# Nanobody substitutions at a surface of the ribonuclease VapC

An arginine on a loop of the target, the Hyphomicrobiales ribonuclease VapC, stands out at this site: the starting nanobody surrounds it with framework and CDR3 residues. All structures here are models, and every effect on binding is predicted by scoring them, with nothing measured.

Target: MIAFFDTNILVYAQQEGEKAEISQDLIERGGRISAQVLNEMANVLGKKSGRNWDEIALALADIERALEPVSPLTAKTTVGALVLARDHGLAFYDALIVASAIEDGCDTLYSEDMQHGRRFGRLVIVNPFLPGTP

Starting nanobody: QVQLVESGGGLVQAGGSLRLSCTASGYISSSAALAWYRQAPGKERELVAAINSSRNTNYADSVKGRFTISRDNTKNTVSLQMDSLKPEDTAVYYCNAMWLDTGVLELRDFWGQGTQVTVSS

Modelled complex:
């Protein structure tokens, strides 16, 4: 298994509780993220946690060290995301995350917000918070 | 159409080594993710190793430290060096190439026919 993480996995890992423990265990097993995930994390930490820019920068630096290398976004990623949005009905920023997972050769994308069990070629969406999922 | 052709499989004693190779006939995007999968009898196909266009590599935990994936974009080749082989590595090994093709606006996902690797004790 070569995993890619949606933003909410990282958000939950910063919290406490059952979803936080599941998310922290997944991240400890390793996986990939993209710069889009970092962008969404910065927005969430600013808006929901009330952190200032210095605190956000420290949090993102820790995430980057834990999950290096972080995949860049390129114009090719954007055009690839348009294919996914067109053909699979994904919201565009979800399509960017899926496109990055494909570019990295992942077989699993952990996400709560995308439909569990959806496939994009060999890539599968897995909601790790559903009963009976690893 | 693109064809992926694996070679280098065979029978080997435990502790031995094999090198798998996969060559594409036809166009593969330079942005493609290249991967090796395997399927043991009675098991689901599993990802073994992947390498992206920047040559970042990822490995399944069961093979980490023993297997090495590499790519040669000028020859359209992906290879898997398998060292310290164990009986549990016995499987059919498949080459895969996947990319979002921005020229034809399609998700492309191609598989080889597979090559048998058998590791005896």
């Amino acid at each position: 298994m070569i995993a890619f993480f949606d933003t909410n996995i990282l958000v939950y890992a910063q919290q406490e509780g059952e979803k936080a423990e599941i998310s922290q265990d997944l991240i400890e097993r390793g996986g990939r993220i993209s710069a889009q995930v970092l962008n969404e994390m910065a927005n969430v930490l600013g808006k929901k946690s009330g952190r200032n820019w210095d605190e956000i920068a420290l949090a993102l630096a820790d995430i980057e060290r834990a999950l290096e290398p972080v995949s860049p976004l390129t114009a090719k990623t954007t055009v690839g995301a348009l294919v996914l949005a067109r053909d699979h009905g994904l919201a565009f920023y979800d399509a960017l995350i899926v496109a990055s997972a494909i570019e990295d050769g992942c077989d699993t994308l952990y996400s709560e917000d995308m439909q569990h069990g959806r496939r994009f070629g060999r890539l599968v969406i897995v909601n790790p918070f559903l009963p009976g999922t690893p | 159409q693109v064809q992926l052709v694996e070679s280098g499989g065979g029978l080997v004693q435990a502790g031995g080594s094999l090198r798998l190779s996969c060559t594409a006939s036809g166009y593969i995007s330079s942005s493609a993710a290249l991967a090796w999968y395997r399927q043991a009898p009675g098991k689901e196909r599993e990802l073994v190793a992947a390498i992206n266009s920047s040559r970042n590599t990822n490995y399944a935990d069961s093979v980490k430290g023993r297997f090495t994936i590499s790519r040669d974009n000028t020859k359209n080749t992906v290879s898997l060096q398998m060292d310290s082989l164990k009986p549990e590595d016995t499987a059919v090994y498949y080459c895969n190439a996947m990319w979002l093709d921005t020229g034809v606006l399609e998700l492309r996902d191609f598989w080889g026919q597979g090559t048998q690797v058998t590791v005896s004790s």

Numbering is sequential along each chain, not by an antibody scheme. The arginine is target R122. Beside it lies a largely nonpolar helical patch (target V79, G80, V83, L84, A99 and I102), covered by the binder's CDR3. Substitutions are always in the binder, and each mutant is built on and compared with the incumbent, the best design so far.

## N58→Y, M98→L

N58 in CDR2 rests on target I2, and M98 in CDR3 lies against target I102, G121 and R122. The pair is predicted to be neutral, so the starting design stays. Y58 keeps I2 and adds packing and a backbone hydrogen bond at target M1, while L98 retains methionine's partners. Small framework and CDR2 contacts with target D107 and G105 disappear, perhaps offsetting the additions.

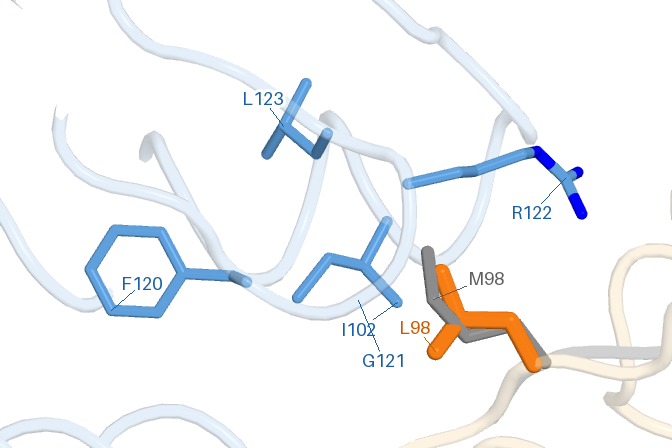
M98→L beside target I102, G121 and R122, with the old side chain gray, the new one orange and target residues blue. Only one of the repeated predictions is pictured each time, with dashes for its possible hydrogen bonds; some don't hold up in repeat predictions, and the text doesn't count them.

## A50→L, N52→F, L107→E, D109→S

In CDR2, A50 touches target G105 and N52 hydrogen-bonds to target D104. In CDR3, L107 covers target I102 and F120, and D109 bonds to the R122 backbone. The result is a large predicted loss, with no reliable placement of the binder. Phenylalanine cannot supply asparagine's hydrogen bond and glutamate suits a nonpolar surface poorly, so several causes are plausible.

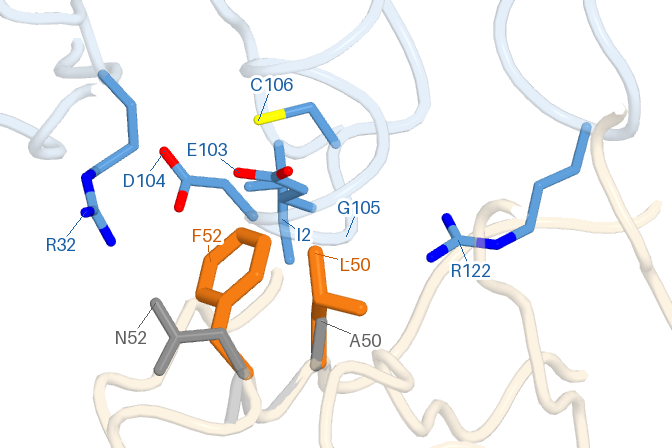
N52→F and A50→L, overlaid on the earlier pose, near target D104 and G105.

## A33→T, M98→F, L100→Y, T102→R

A33 in CDR1 grazes target residues 102–105 and R122. M98 sits on target I102, L100 fills the helical patch, and T102 touches target V79. This mutant is far inferior by the score and yields no trustworthy complex. Two aromatic rings may overfill space that suits aliphatic chains, although the other substitutions could contribute.

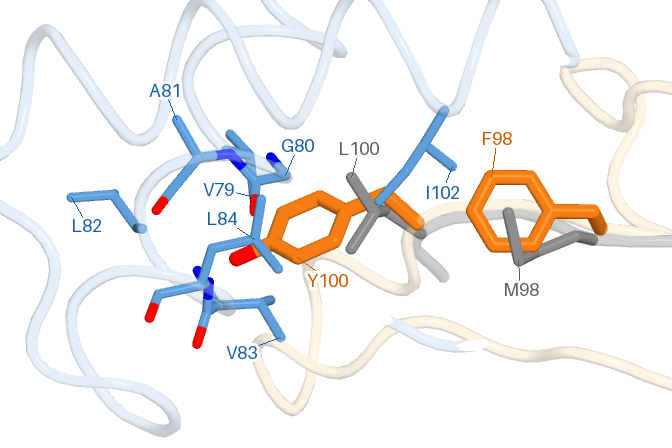
M98→F and L100→Y, superposed on the earlier pose, with target G80, V83, L84 and I102.

## N52→D, M98→Y, L100→Y, D109→S

N52 and D109 hydrogen-bond to target D104 and the R122 backbone, respectively, while M98 and L100 flank target I102. The combination is predicted to be strongly deleterious, and its binding mode is unresolved. Crowding by rings is again a candidate, as is repulsion between binder D52 and target D104.

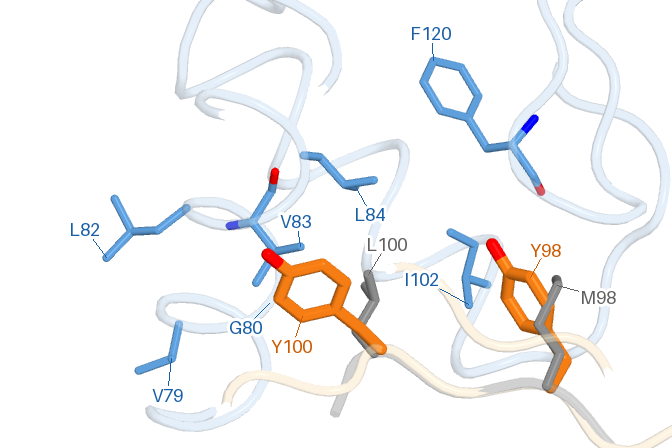
L100→Y and M98→Y, placed on the earlier pose, near target V83, L84 and I102.

## N58→H, M98→L, T102→N, D109→S

N58 contacts target I2, M98 spans target I102, G121 and R122, T102 meets target V79, and D109 bonds to the R122 backbone. The mutant gives a predicted gain and becomes the incumbent, carrying all four substitutions forward.

H58 keeps I2 and bonds to the target M1 backbone. L98 now packs only on I102, N102 stays on V79, and S109 merely brushes G121. Binder N52 switches its hydrogen bond to the backbone of target D104. Since contacts are lost as well as made, they do not readily explain the gain.

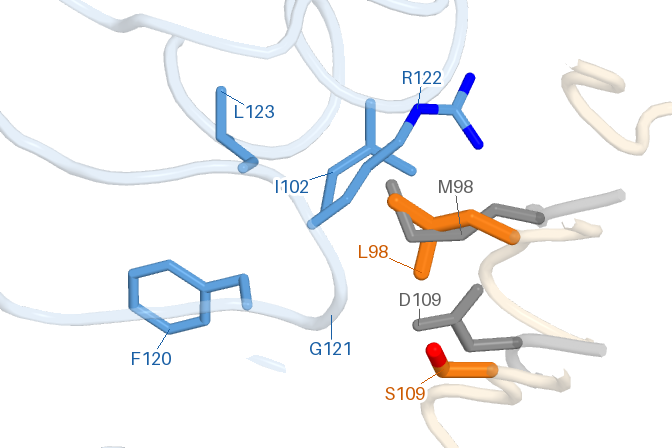
M98→L and D109→S alongside target I102, G121 and R122.

## L34→S, L98→F, N102→Y, L105→E

L34 in CDR1 has only marginal contact with target R122. L98 and N102 touch target I102 and V79, and L105 rests on target V83 while its backbone bonds to target R86. A large predicted loss follows, without a dependable pose. Position 34 usually points into a nanobody's core, so serine may weaken the fold, while the CDR3 substitutions add bulk and charge over nonpolar target residues.

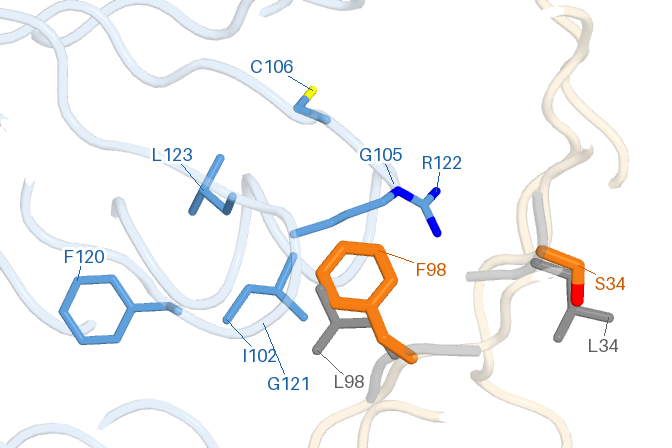
L98→F and L34→S near target I102, G121 and R122.

## N96→Q, S109→Q

N96, at the base of CDR3, hydrogen-bonds to target R122, and S109 skims target G121. By the score this mutant is far inferior, and the model cannot place it with confidence. Glutamine keeps asparagine's amide but extends it by one carbon, which may spoil the fit around R122; the larger residue at 109 could equally be responsible.

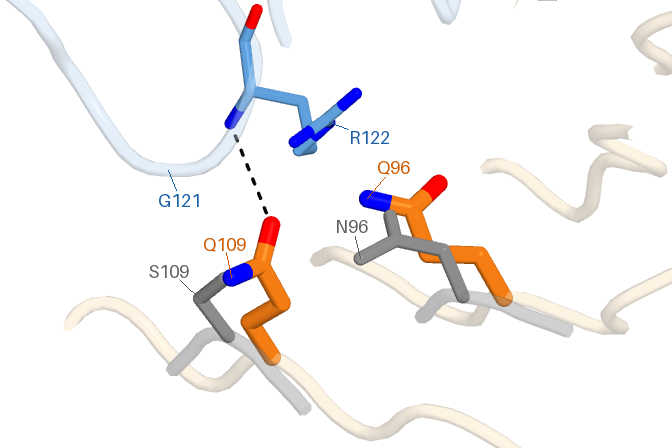
S109→Q and N96→Q beside target G121 and R122.

## N56→D, L98→W, L100→Y, N102→G

N56 in CDR2 just reaches target R32. L98 lies on target I102, L100 occupies the helical patch, and N102 contacts target V79. These substitutions are predicted to be severely deleterious and leave the pose uncertain. As with the earlier aromatic pairs at 98 and 100, the rings probably demand more room than the surface offers.

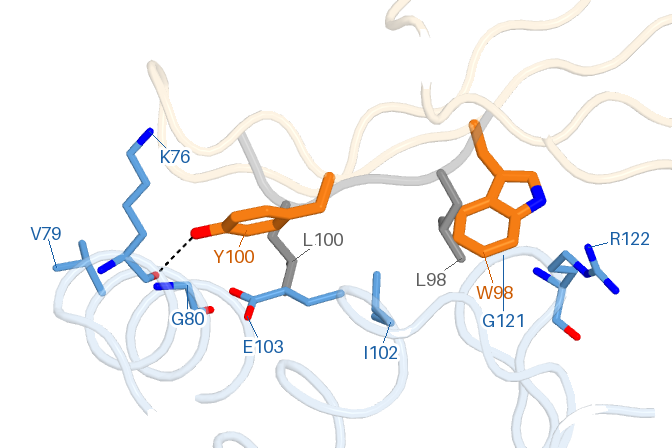
L100→Y and L98→W with target V79, G80, I102 and R122.

## L98→T, S109→Y

L98 packs against target I102, and S109 lies at the edge of target G121. The outcome is a large predicted loss. T98 hardly reaches I102 or R122, Y109 settles on G121, and binder L107 picks up I102. Elsewhere, N52 loses its bond to target D104 and L100 loses target V83. Threonine may be too short and polar to replace leucine, or the tyrosine may disturb the loop's seating.

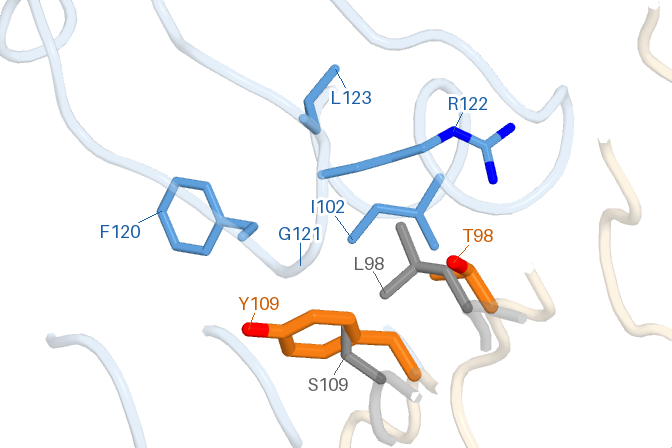
L98→T and S109→Y against target I102, G121 and R122.

## A50→Y, H58→L, L105→Y, S109→T

A50 and S109 lightly touch target I2 and G121. H58 engages target M1 and I2, and L105 engages target V83 and R86. The mutant is much inferior by the score, with no credible docked structure. Leucine cannot make histidine's side-chain hydrogen bond, and either tyrosine might crowd the interface.

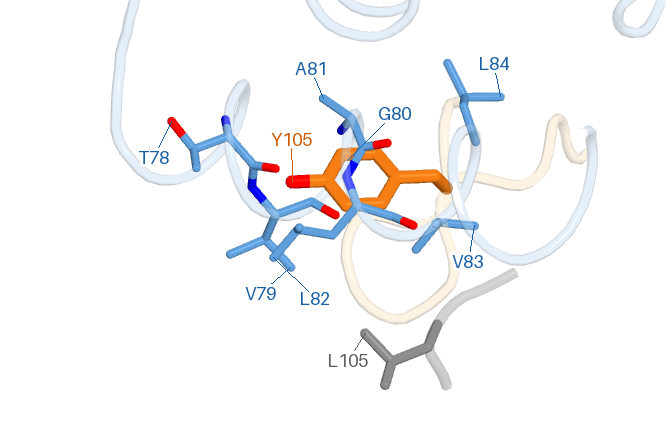
L105→Y, laid onto the earlier pose, by target V79 and V83.

## N52→D, L98→D

N52 packs on target D104 and bonds to its backbone, while L98 covers target I102. The two aspartates are predicted to be strongly deleterious. D52 puts a negative charge close to D104, and D98 trades nonpolar packing for a bond to the target R122 backbone. The H58 bond to target M1 and the L100 contact with target V83 vanish. Charge repulsion and the burial of a carboxylate are both likely costs.

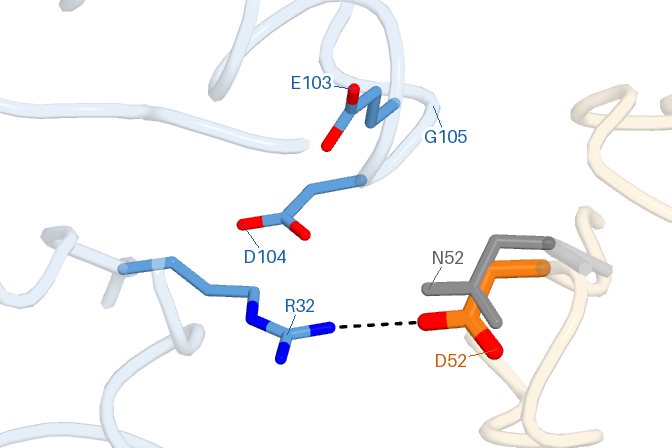
N52→D next to target R32, E103 and D104.

## H58→Q, N96→Y, L107→E

H58 bonds to target M1 and touches I2, N96 bonds to target R122, and L107 rests on target F120. A large predicted loss results, and the binder shifts. Q58 contacts I2 and target R32, Y96 lies against R122 without a hydrogen bond, and E107 largely leaves F120. New contacts form with target K76, C106 and D107, but N52 releases target D104 and L100 releases target V83. The new contacts apparently cannot replace those lost.

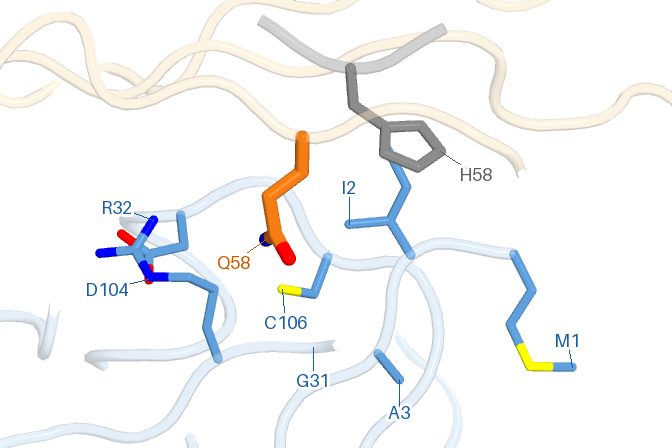
H58→Q among target M1, I2 and R32.

## S53→G, N102→T

S53 in CDR2 has no persistent target contact, and N102 touches target V79. The pair is predicted to be beneficial, and both substitutions pass into the new incumbent. G53 grazes target E103. T102, the starting residue restored, packs on target K76 as well as V79, while binder S31 gives up its packing on K76. Threonine's methyl group may suit these aliphatic surfaces, and glycine may ease the CDR2 turn; their effects cannot be separated.

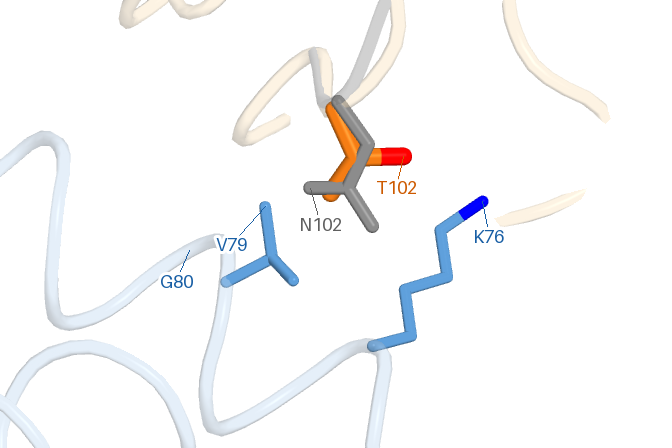
N102→T with target K76, V79 and G80.

## S54→G, H58→N, L98→M, S109→D

S54 makes no lasting target contact. H58 engages target M1 and I2, L98 touches target I102 and G121, and S109 brushes G121. This mutant, which restores three starting residues, is far inferior by the score.

G54 remains unengaged, N58 lacks the M1 bond, and D109 does not recover its bond to target R122. M98 regains R122, and CDR1 adds contacts with target K76. However, A33 loses a backbone bond to R122, N52 its bond to target D104, and L100 its contact with target V83. The result suggests that H58, L98 and S109 are useful as a group, though G54 may share the blame.

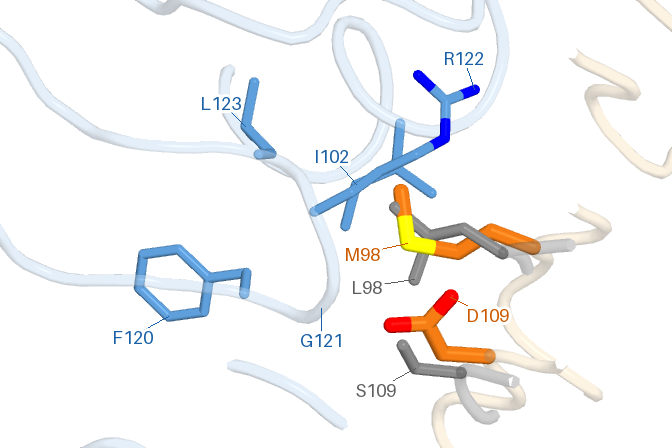
L98→M and S109→D near target I102, G121 and R122.

## S31→W, A35→Y

S31 in CDR1 hydrogen-bonds to target K76, and A35 lies just within reach of target R122. The prediction is a large loss, with no well-defined complex. Tryptophan removes the serine hydroxyl, and tyrosine may not fit the space around R122.

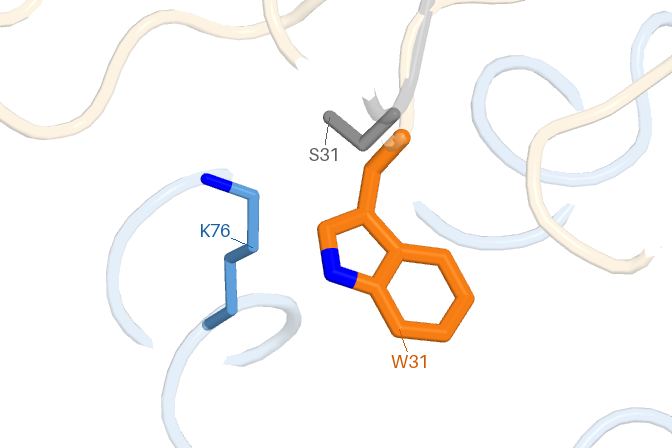
S31→W beside target K76.

## L105→E, S109→T

L105 covers target V83 and bonds through its backbone to target R86, while S109 skims target G121. Together the substitutions are predicted to be highly deleterious. E105 keeps the backbone bond and adds a salt bridge to R86, and T109 makes as little contact as serine. Yet both binder residues 100 and 105 lose V83, N52 loses its bond to target D104, and T102 leaves target K76. An exposed salt bridge probably cannot repay the lost packing, although T109 may contribute.

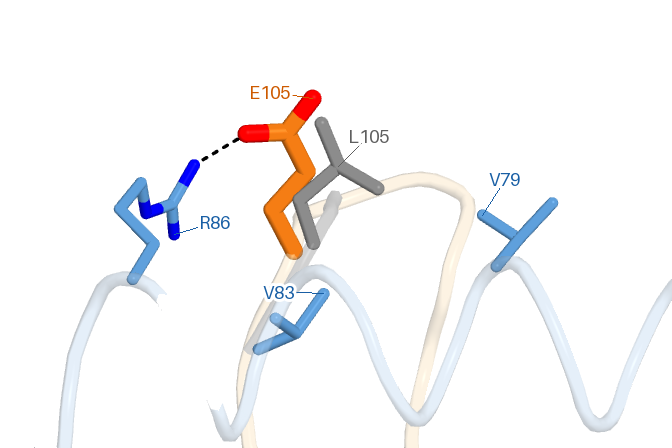
L105→E with target V79, V83 and R86.

## S31→D, N56→E, L100→I

S31 bonds to target K76, N56 grazes target R32, and L100 fills the helical patch. The mutant is superior by the score, and all three substitutions are kept. D31 forms a salt bridge with K76 and E56 forms one with R32, despite lying near the like-charged target D104. I100 retains all of leucine's partners. The likely advantage is charge pairing at the rim with the nonpolar center intact, though no substitution is tested alone.

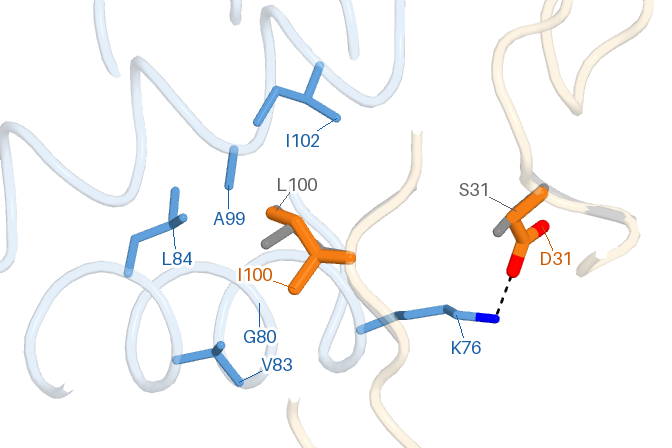
L100→I and S31→D with target K76, G80, V83, L84 and I102.

## The resulting design

The last mutant is the best overall, with a confidently modelled interface and a large predicted gain over the start. It carries S31→D, S53→G, N56→E, N58→H, M98→L, L100→I and D109→S.

Final nanobody: QVQLVESGGGLVQAGGSLRLSCTASGYISSDAALAWYRQAPGKERELVAAINGSRETHYADSVKGRFTISRDNTKNTVSLQMDSLKPEDTAVYYCNALWIDTGVLELRSFWGQGTQVTVSS

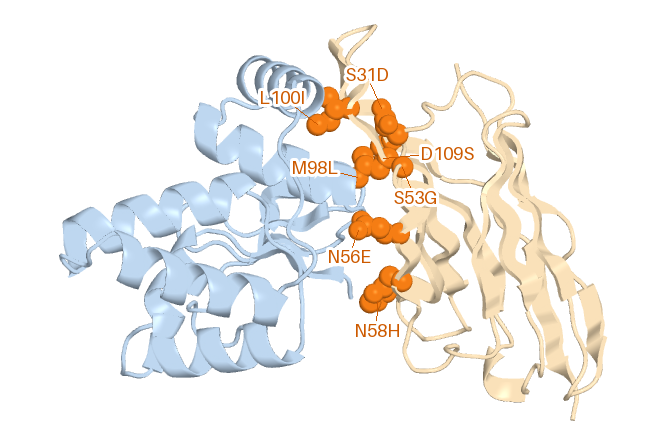
The final complex, with the target pale blue, the binder pale orange and side chains that differ from the start as orange spheres.

## What the predictions favor

At the center, the predictions favor medium-sized aliphatic side chains: isoleucine or leucine at binder 100 in the helical patch, and leucines at 98, 105 and 107 on target I102, V83 and F120. Binder T102 covers target K76 and V79. Hydrogen bonds from binder Y37, N96 and the A33 backbone hold target R122, with a small serine nearby at 109.

Around the edge, the models favor neutral N52 against target D104, H58 and L47 on target I2, and acidic residues at 31 and 56 facing target K76 and R32.

Aromatic rings at 98 or 100, acids at 52, 98, 105 or 107, and larger residues at 35, 50 or 96 appear only in mutants with large predicted losses. Because every mutant combines substitutions, these are patterns rather than isolated effects. They argue for adding charge at the rim while preserving the packing on target V83 and the hydrogen bonds to target D104 and R122.